Client: My target is an acylphosphatase from the Parcubacteria group: MGAAKRLVARVYGEVQGVSFRSFVAKKAWELGLTGFVRNETDGTVYLEAEGEEEKLEDLVAACREGNPYARIRDVRTELGETLKKFEGFTIA

My starting binder is this nanobody: QVQLQESGGGLVQAGGSLRLSCVASGRIDNDYATVWFRQAPGKERKFVAAIQGDIEIFAESVKGRFTISRDNAKNTVHLQMNSLKPEDTAVYYCHSAKFGSIPGYWGKGTQVTVSS

Structure prediction before any mutation:
Amino acid sequence: MGAAKRLVARVYGEVQGVSFRSFVAKKAWELGLTGFVRNETDGTVYLEAEGEEEKLEDLVAACREGNPYARIRDVRTELGETLKKFEGFTIA
Amino acid sequence: QVQLQESGGGLVQAGGSLRLSCVASGRIDNDYATVWFRQAPGKERKFVAAIQGDIEIFAESVKGRFTISRDNAKNTVHLQMNSLKPEDTAVYYCHSAKFGSIPGYWGKGTQVTVSS
């Protein structure tokens, strides 16, 4: 029962072209989170997600584990209380 | 404003099939994530399936039994539900969103009841 938070995360490694955005989106939908995930031109994956802090922590843990095809080098996160109030979760 | 209307629910025997439709009042294209959720009485809404562009994602509980498709010309997403089980009984809702776009609205849902 906590107030909704906003996660900003950037995932480093071999994370593009390996269905990682789909993996993140599936986790976000299963966790009831809103936000988006996108590939960045520097080769990283960037995401923002909003919802309960425990669910956001679960999403970060999933990102650190990755799917079978990704190689996760680092996940950098920032958690805040200022919401953008995303509608659903999308792959940008 | 984009409005969504679910249809195609009903009562069906276990092992049967239903095809749900999610019709949008405005254009929904490959950039929109259209997501089906379901909610049984007294339970929280749970993810079922999603489609965005060529990406199709399913909850583990429905994988292999449900398929999802989009008809861009009719602004419609379909959920084909096969091999239905009593556990699939719920009100099914669709939601469609595009990053950076005006928010969509939830529809009223469509009831699916699977008898044993």
């Amino acid at each position: 029962m906590g107030a909704a938070k906003r996660l900003v995360a950037r995932v480093y490694g071999e994370v593009q072209g390996v269905s990682f955005r789909s993996f993140v989106a599936k986790k976000a939908w299963e966790l009831g989170l809103t936000g988006f995930v996108r590939n960045e031109t520097d080769g990283t994956v960037y995401l923002e997600a909003e919802g309960e802090e425990e669910k956001l922590e679960d999403l970060v843990a999933a990102c650190r584990e990755g799917n079978p095809y990704a190689r996760i080098r680092d996940v950098r996160t920032e958690l805040g209380e200022t919401l953008k109030k995303f509608e659903g979760f999308t792959i940008a | 404003q984009v409005q969504l209307q679910e249809s195609g629910g009903g009562l069906v025997q276990a092992g049967g099939s239903l095809r749900l439709s999610c019709v949008a009042s405005g254009r929904i294209d490959n950039d929109y994530a259209t997501v089906w959720f379901r909610q049984a009485p007294g339970k929280e809404r749970k993810f079922v399936a999603a489609i965005q562009g060529d990406i199709e994602i399913f909850a583990e509980s429905v994988k292999g039994r449900f398929t999802i498709s989009r008809d861009n010309a009719k602004n419609t997403v379909h959920l084909q539900m096969n091999s239905l089980k009593p556990e699939d009984t719920a009100v099914y809702y669709c939601h469609s969103a595009k990053f950076g776009s005006i928010p969509g609205y939830w529809g009223k849902g469509t009831q699916v009841t699977v008898s044993s």

Where do they meet?

Consultant: The site spans a helical face of the target, with Ser22, Lys26, Trp29 and Glu30, and its C-terminal loop and strand, Lys84 to Ala92. Binder Val35, Phe47, Ala50 and Ile57 gather around target Trp29. Binder Gln52 and Ile55 in CDR2 meet target Ile91, while CDR3 reaches target Phe36, Glu87 and Ala92. Numbering is sequential along each chain, without an antibody scheme. Every structure and effect here comes from computational prediction, not measurement.

Client: Is binding gained or reduced with A97Q/P103G?

Consultant: Gained, the prediction says. In CDR3, Ala97 only grazes the target, whereas Gln97 hydrogen-bonds to the backbone of target Gly88 and rests against Gly88 and Thr90. Gly103 gives up most of the proline's contact with target Glu87, but binder Ile102 now pairs backbone to backbone with Glu87 and lies against target Lys84 and Phe86. Binder Phe99 leaves target Phe36. Glutamine's reach or a freer loop could be responsible, and both replacements are carried forward.

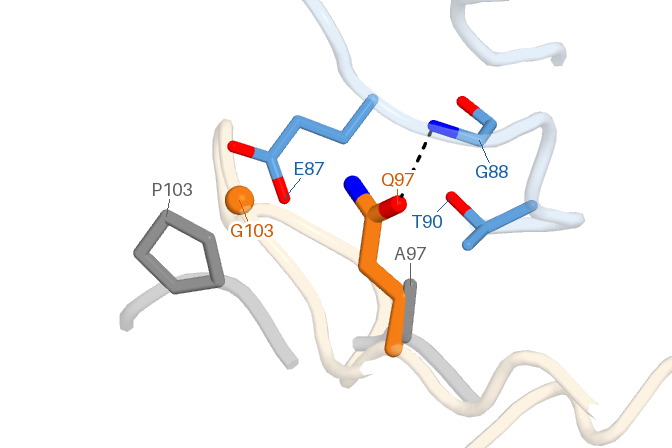
A97Q/P103G beside target Glu87, Gly88 and Thr90, with old side chains gray, new ones orange and target residues blue. Only one of the repeated predictions is pictured each time, with dashes for its possible hydrogen bonds; the text counts only contacts that most of the models share.

Client: Would adding F99H make a stronger or a weaker candidate?

Consultant: Stronger, as modelled, so it stays. Either ring at this CDR3 position sits against target Ala92, so the contacts don't explain the gain. The more polar histidine may simply suit a spot by the target's chain end.

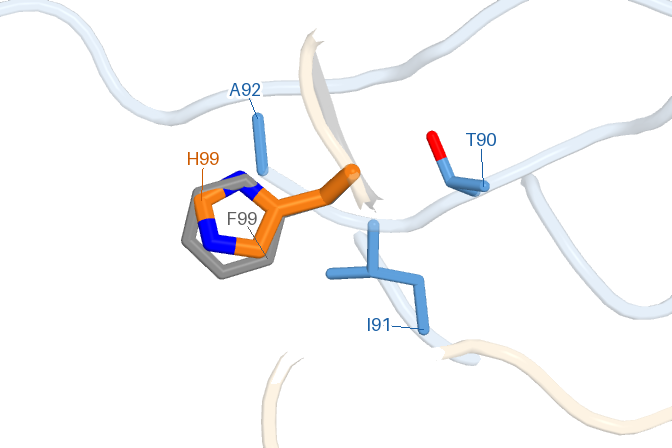
F99H beside target Thr90, Ile91 and Ala92.

Client: Is G103V/G104Y worth synthesizing if my goal is tighter binding?

Consultant: No, it is predicted to bind far worse than the best design so far. Val103 gains contact with target Glu87, but Tyr104 loses glycine's backbone hydrogen bond to that residue and finds no lasting partner. The salt bridge from binder Glu60 to target Lys26 also goes, along with some packing by binder Gln97 and Ile102. The added bulk may unseat CDR3.

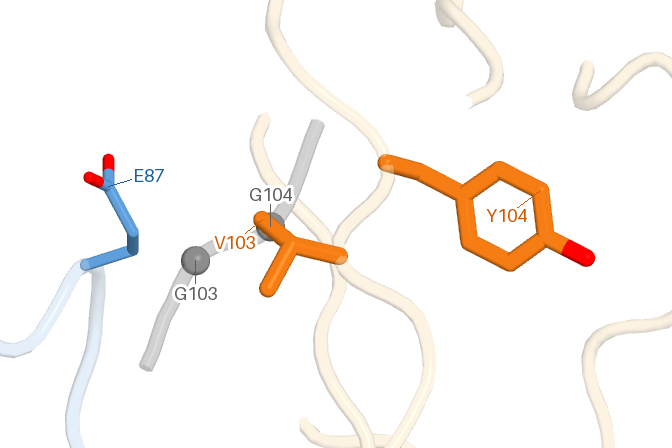
G103V/G104Y beside target Glu87.

Client: Does F58Y/G100F/G104A increase or reduce binding?

Consultant: It reduces predicted binding, and is dropped. Tyr58 in CDR2 only brushes target Lys26, as phenylalanine does. Phe100 reaches target Phe36, Phe86 and Ala92, and Ala104 keeps the backbone bond to target Glu87. However, binder Gln97, His99 and Ile102 lose their packing against target Gly88, Ala92 and Phe86, respectively. The new ring may displace its neighbors, though its effect isn't isolated.

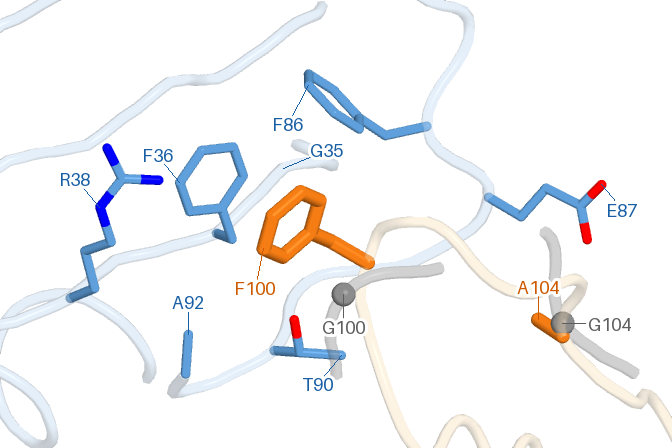
G100F/G104A with target residues including Phe36, Phe86, Glu87 and Ala92.

Client: Would Q52R/H95N/G103A be a stronger or a weaker candidate?

Consultant: Much weaker, by prediction. Beforehand, binder Gln52 hydrogen-bonds to the backbone of target Ile91, while His95 and Gly103 lightly touch target Glu87. The variant cannot be placed reliably on the target, so its contacts are unknown. A long, charged arginine may fit poorly beside the strand, but any of the replacements could be responsible.

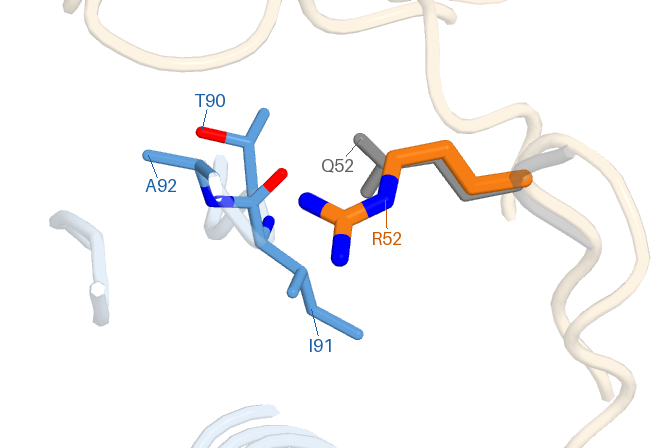
Q52R near target Thr90, Ile91 and Ala92, with the variant overlaid on the earlier design's pose.

Client: Is Q52T/I55L/G103Q worth making for tighter binding?

Consultant: Yes, likely so: computed binding improves, and this becomes the best design so far. Thr52 gives up the hydrogen bond to target Ile91, and Leu55 only skims that residue where isoleucine sits snugly. Meanwhile, Gln103 settles against target Glu87, and binder His95 gains a hydrogen bond to Glu87's backbone. The CDR3 gains plausibly outweigh the CDR2 losses, though no replacement can be credited alone.

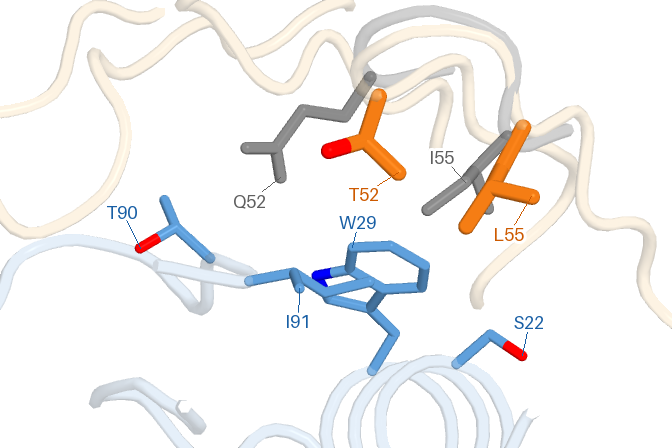
Q52T/I55L beside target Ser22, Trp29, Thr90 and Ile91.

Client: Is binding gained or reduced with A33S/V35I?

Consultant: Reduced, in the prediction, so neither is kept. In CDR1, Ser33 stays at the fringe of the target strand near Thr90, much like alanine, and Ile35 meets target Trp29 as valine does. The contacts offer no clear cause. Isoleucine might crowd the tryptophan, or serine's hydroxyl might lack a partner.

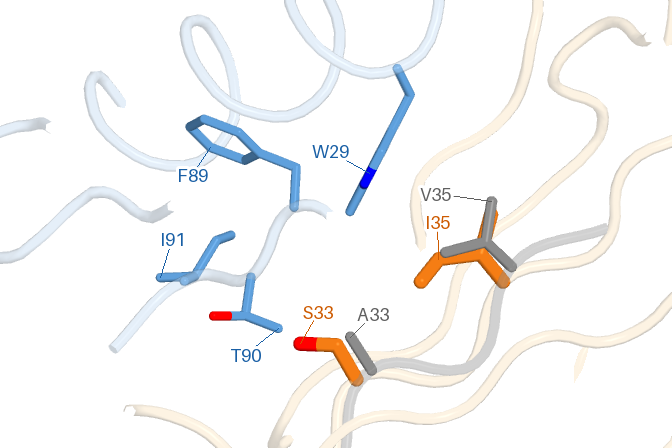
A33S/V35I beside target Trp29, Phe89, Thr90 and Ile91.

Client: Does H95L/Q97G/G100L make a stronger or a weaker candidate?

Consultant: Far weaker, as computed. In the best design so far, binder His95 and Gln97 hydrogen-bond to the target backbone at Glu87 and Gly88, and binder Gly100 bonds through its own backbone to target Thr90. No dependable arrangement emerges for the variant. Leu95 and Gly97 cannot form side-chain hydrogen bonds, which may contribute.

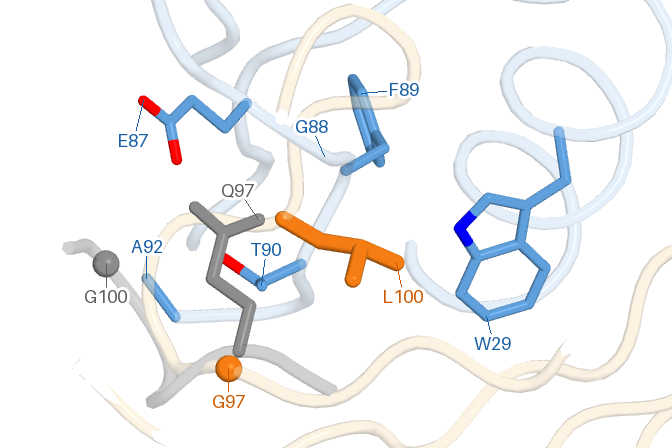
Q97G/G100L near target Trp29 and Glu87 to Thr90, with the variant overlaid on the earlier design's pose.

Client: Should I synthesize I102V/G104V if I want tighter binding?

Consultant: No, expect much poorer binding. The shorter Val102 keeps contact with target Phe86 but loses Lys84 and the backbone pairing with Glu87. Val104 touches target Glu87 without glycine's hydrogen bond. Binder His95 and Gln97 lose their bonds to the target backbone too, and binder Phe47 leaves target Glu30, suggesting a disturbance that spreads beyond the replacements.

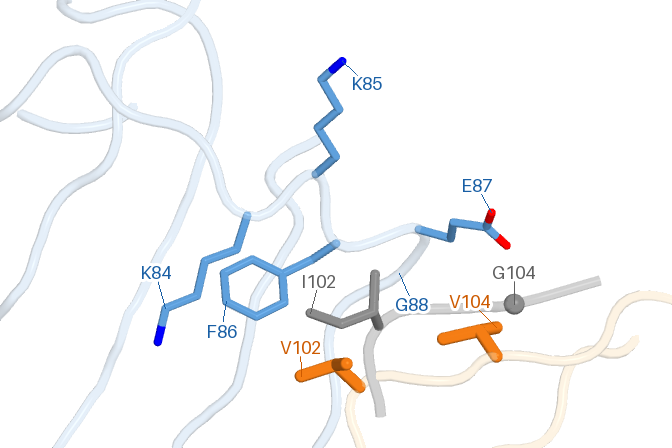
I102V/G104V beside target Lys84 to Gly88.

Client: Does binding rise or fall with I102K/Q103P?

Consultant: It is predicted to fall. Lys102 hydrogen-bonds to the backbone of target Lys84 and Lys85, replacing isoleucine's packing and its pairing with target Glu87. Pro103 hardly reaches Glu87. Binder Gln97 shifts its packing from target Gly88 and Thr90 to Glu87, while binder His99 gains a bond to Thr90. The new polar contacts apparently don't repay the lost fit.

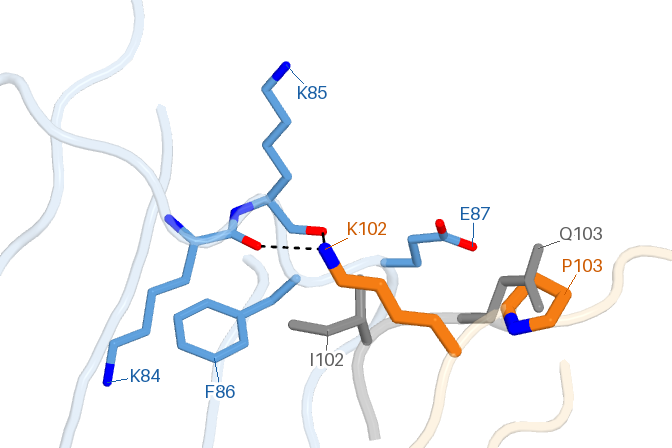
I102K/Q103P beside target Lys84 to Glu87, with the old binder overlaid on the new pose.

Client: Would Q103Y/G104Y be stronger or weaker?

Consultant: Weaker by a wide margin, the modelling suggests. Binder Gln103 and Gly104 both engage target Glu87, through packing and a backbone hydrogen bond respectively. With tyrosines there, the binder's placement is too uncertain to read contacts. As with the earlier Tyr104 variant, there may be no room for a ring.

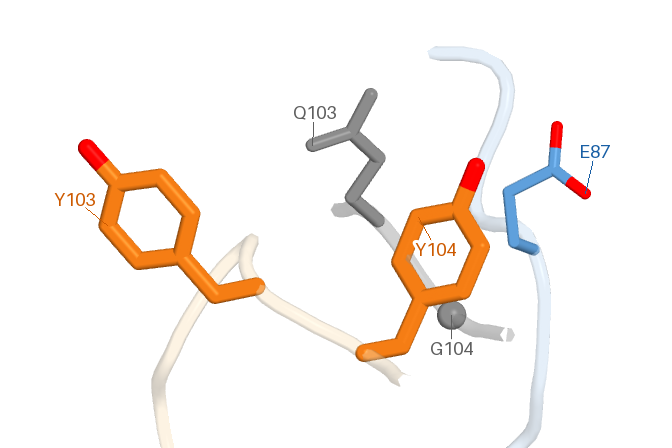
Q103Y/G104Y beside target Glu87.

Client: Is I57V/F58Q/Q103F worth synthesizing for a tighter hold?

Consultant: No, its predicted binding is far worse. Binder Ile57 spans target Ser22, Lys26 and Trp29, while the smaller valine holds only Trp29. Gln58 loses the backbone hydrogen bond that Phe58 now makes to target Lys26. Phe103 makes little contact with target Glu87, and binder His95 loses its bond there. Both parts of the site seem to loosen, so the cause may be shared.

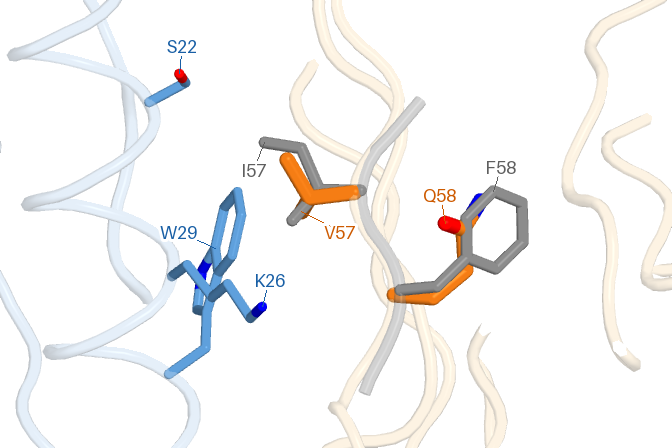
I57V/F58Q beside target Ser22, Lys26 and Trp29.

Client: Is binding gained or reduced with F58Y/Q97A?

Consultant: Sharply reduced, as modelled. Tyr58 preserves the backbone bond to target Lys26. Ala97 loses glutamine's hydrogen bond to target Gly88 and its close fit against Gly88 and Thr90. That makes the shortened side chain at 97 the likelier cause, although it isn't tested alone.

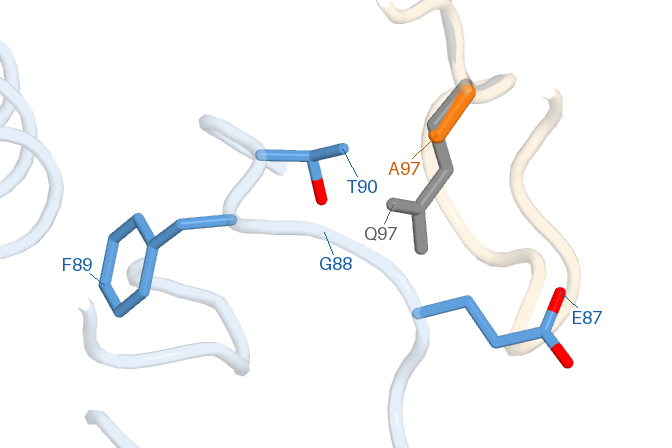
Q97A beside target Glu87, Gly88, Phe89 and Thr90.

Client: Would Q97Y/Q103P be a stronger or a weaker candidate?

Consultant: Much weaker, according to the prediction. Tyr97 lies along target Glu87 to Thr90, trading the Gly88 hydrogen bond for bonds to target Trp29 and the Phe89 backbone. Yet Pro103 loses steady contact, binder His95 and Ile102 lose their bonds to the backbone of target Glu87, and Ile102 leaves target Phe86. Accommodating the ring, the proline or both may pull CDR3 out of alignment.

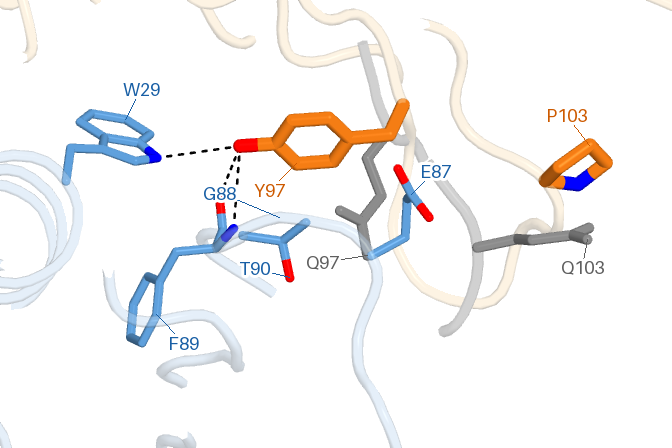
Q97Y/Q103P beside target Trp29 and Glu87 to Thr90.

Client: Is G104K worth making if I want tighter binding?

Consultant: No, it is expected to bind far worse. Binder Gly104 hydrogen-bonds through its backbone to target Glu87, and although lysine might seem a natural partner for glutamate, no trustworthy complex emerges. This replacement stands alone, so position 104 itself matters. It probably needs glycine's small size or backbone freedom.

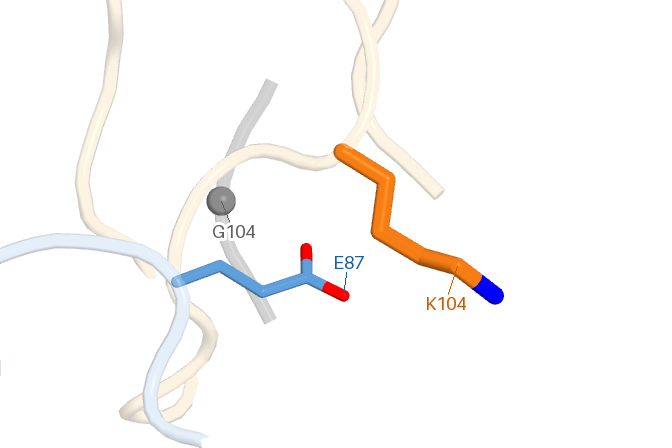
G104K near target Glu87, with the variant overlaid on the earlier design's pose.

Client: Does T52Q/Q97Y increase or reduce binding?

Consultant: It greatly reduces computed binding. Gln52 recovers its bond to the backbone of target Ile91, and Tyr97 again bonds to target Trp29 and Phe89 instead of Gly88. But binder Phe58 loses its bond to target Lys26, binder His95 leaves the backbone of target Glu87, and binder Ile102 comes off target Phe86. Both Tyr97 variants suggest that a residue can add contacts at its neighbors' expense.

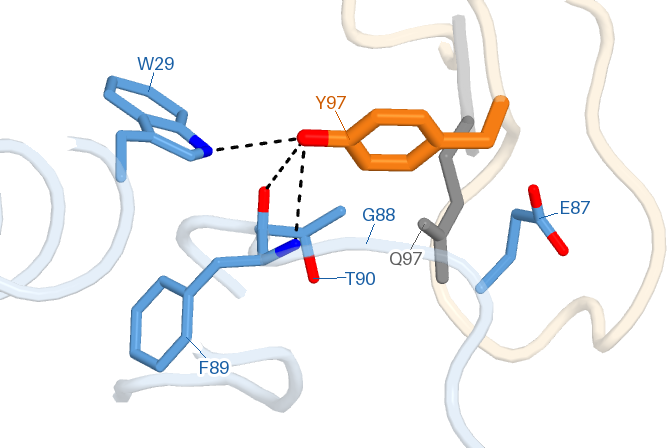
Q97Y beside target Trp29 and Glu87 to Thr90.

Client: Which design comes out best overall?

Consultant: The one carrying Q52T/I55L/A97Q/F99H/P103Q relative to the start. Its predicted binding is far better than the starting nanobody's, and its interface is modelled with confidence.

Its sequence is: QVQLQESGGGLVQAGGSLRLSCVASGRIDNDYATVWFRQAPGKERKFVAAITGDLEIFAESVKGRFTISRDNAKNTVHLQMNSLKPEDTAVYYCHSQKHGSIQGYWGKGTQVTVSS

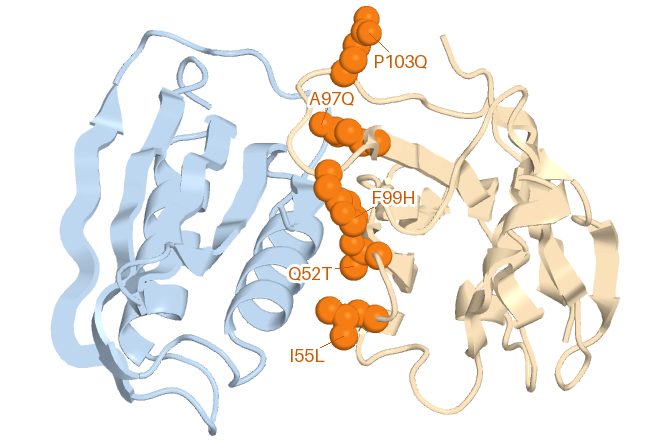
The whole final complex, with the target pale blue, the binder pale orange and side chains that differ from the start as orange spheres.

Client: What does this target want from a binder?

Consultant: At the helix, the predictions favor a hydrophobic cradle for target Trp29, made of binder Val35, Phe47, Ala50 and Ile57, with target Lys26 held by binder Glu60 and the backbone of Phe58.

Along the target's C-terminal stretch, they favor a closely aligned CDR3. That means polar His95 and Gln97 bonding to the target backbone, hydrophobic Ile102 against target Lys84 and Phe86, and Gln103 against target Glu87. Histidine is preferred to phenylalanine at binder position 99, and glycines at 100 and 104 offer their backbones to target Thr90 and Glu87. The CDR2 hydrogen bond to target Ile91 appears dispensable.

The predictions argue against adding a side chain at binder position 104, shrinking Gln97 or making it aromatic, and trading away Ile57 or Ile102, though most of that evidence comes from combined replacements. Above all, they disfavor new contacts that come at the cost of CDR3's hydrogen bonds to target Glu87 and Gly88.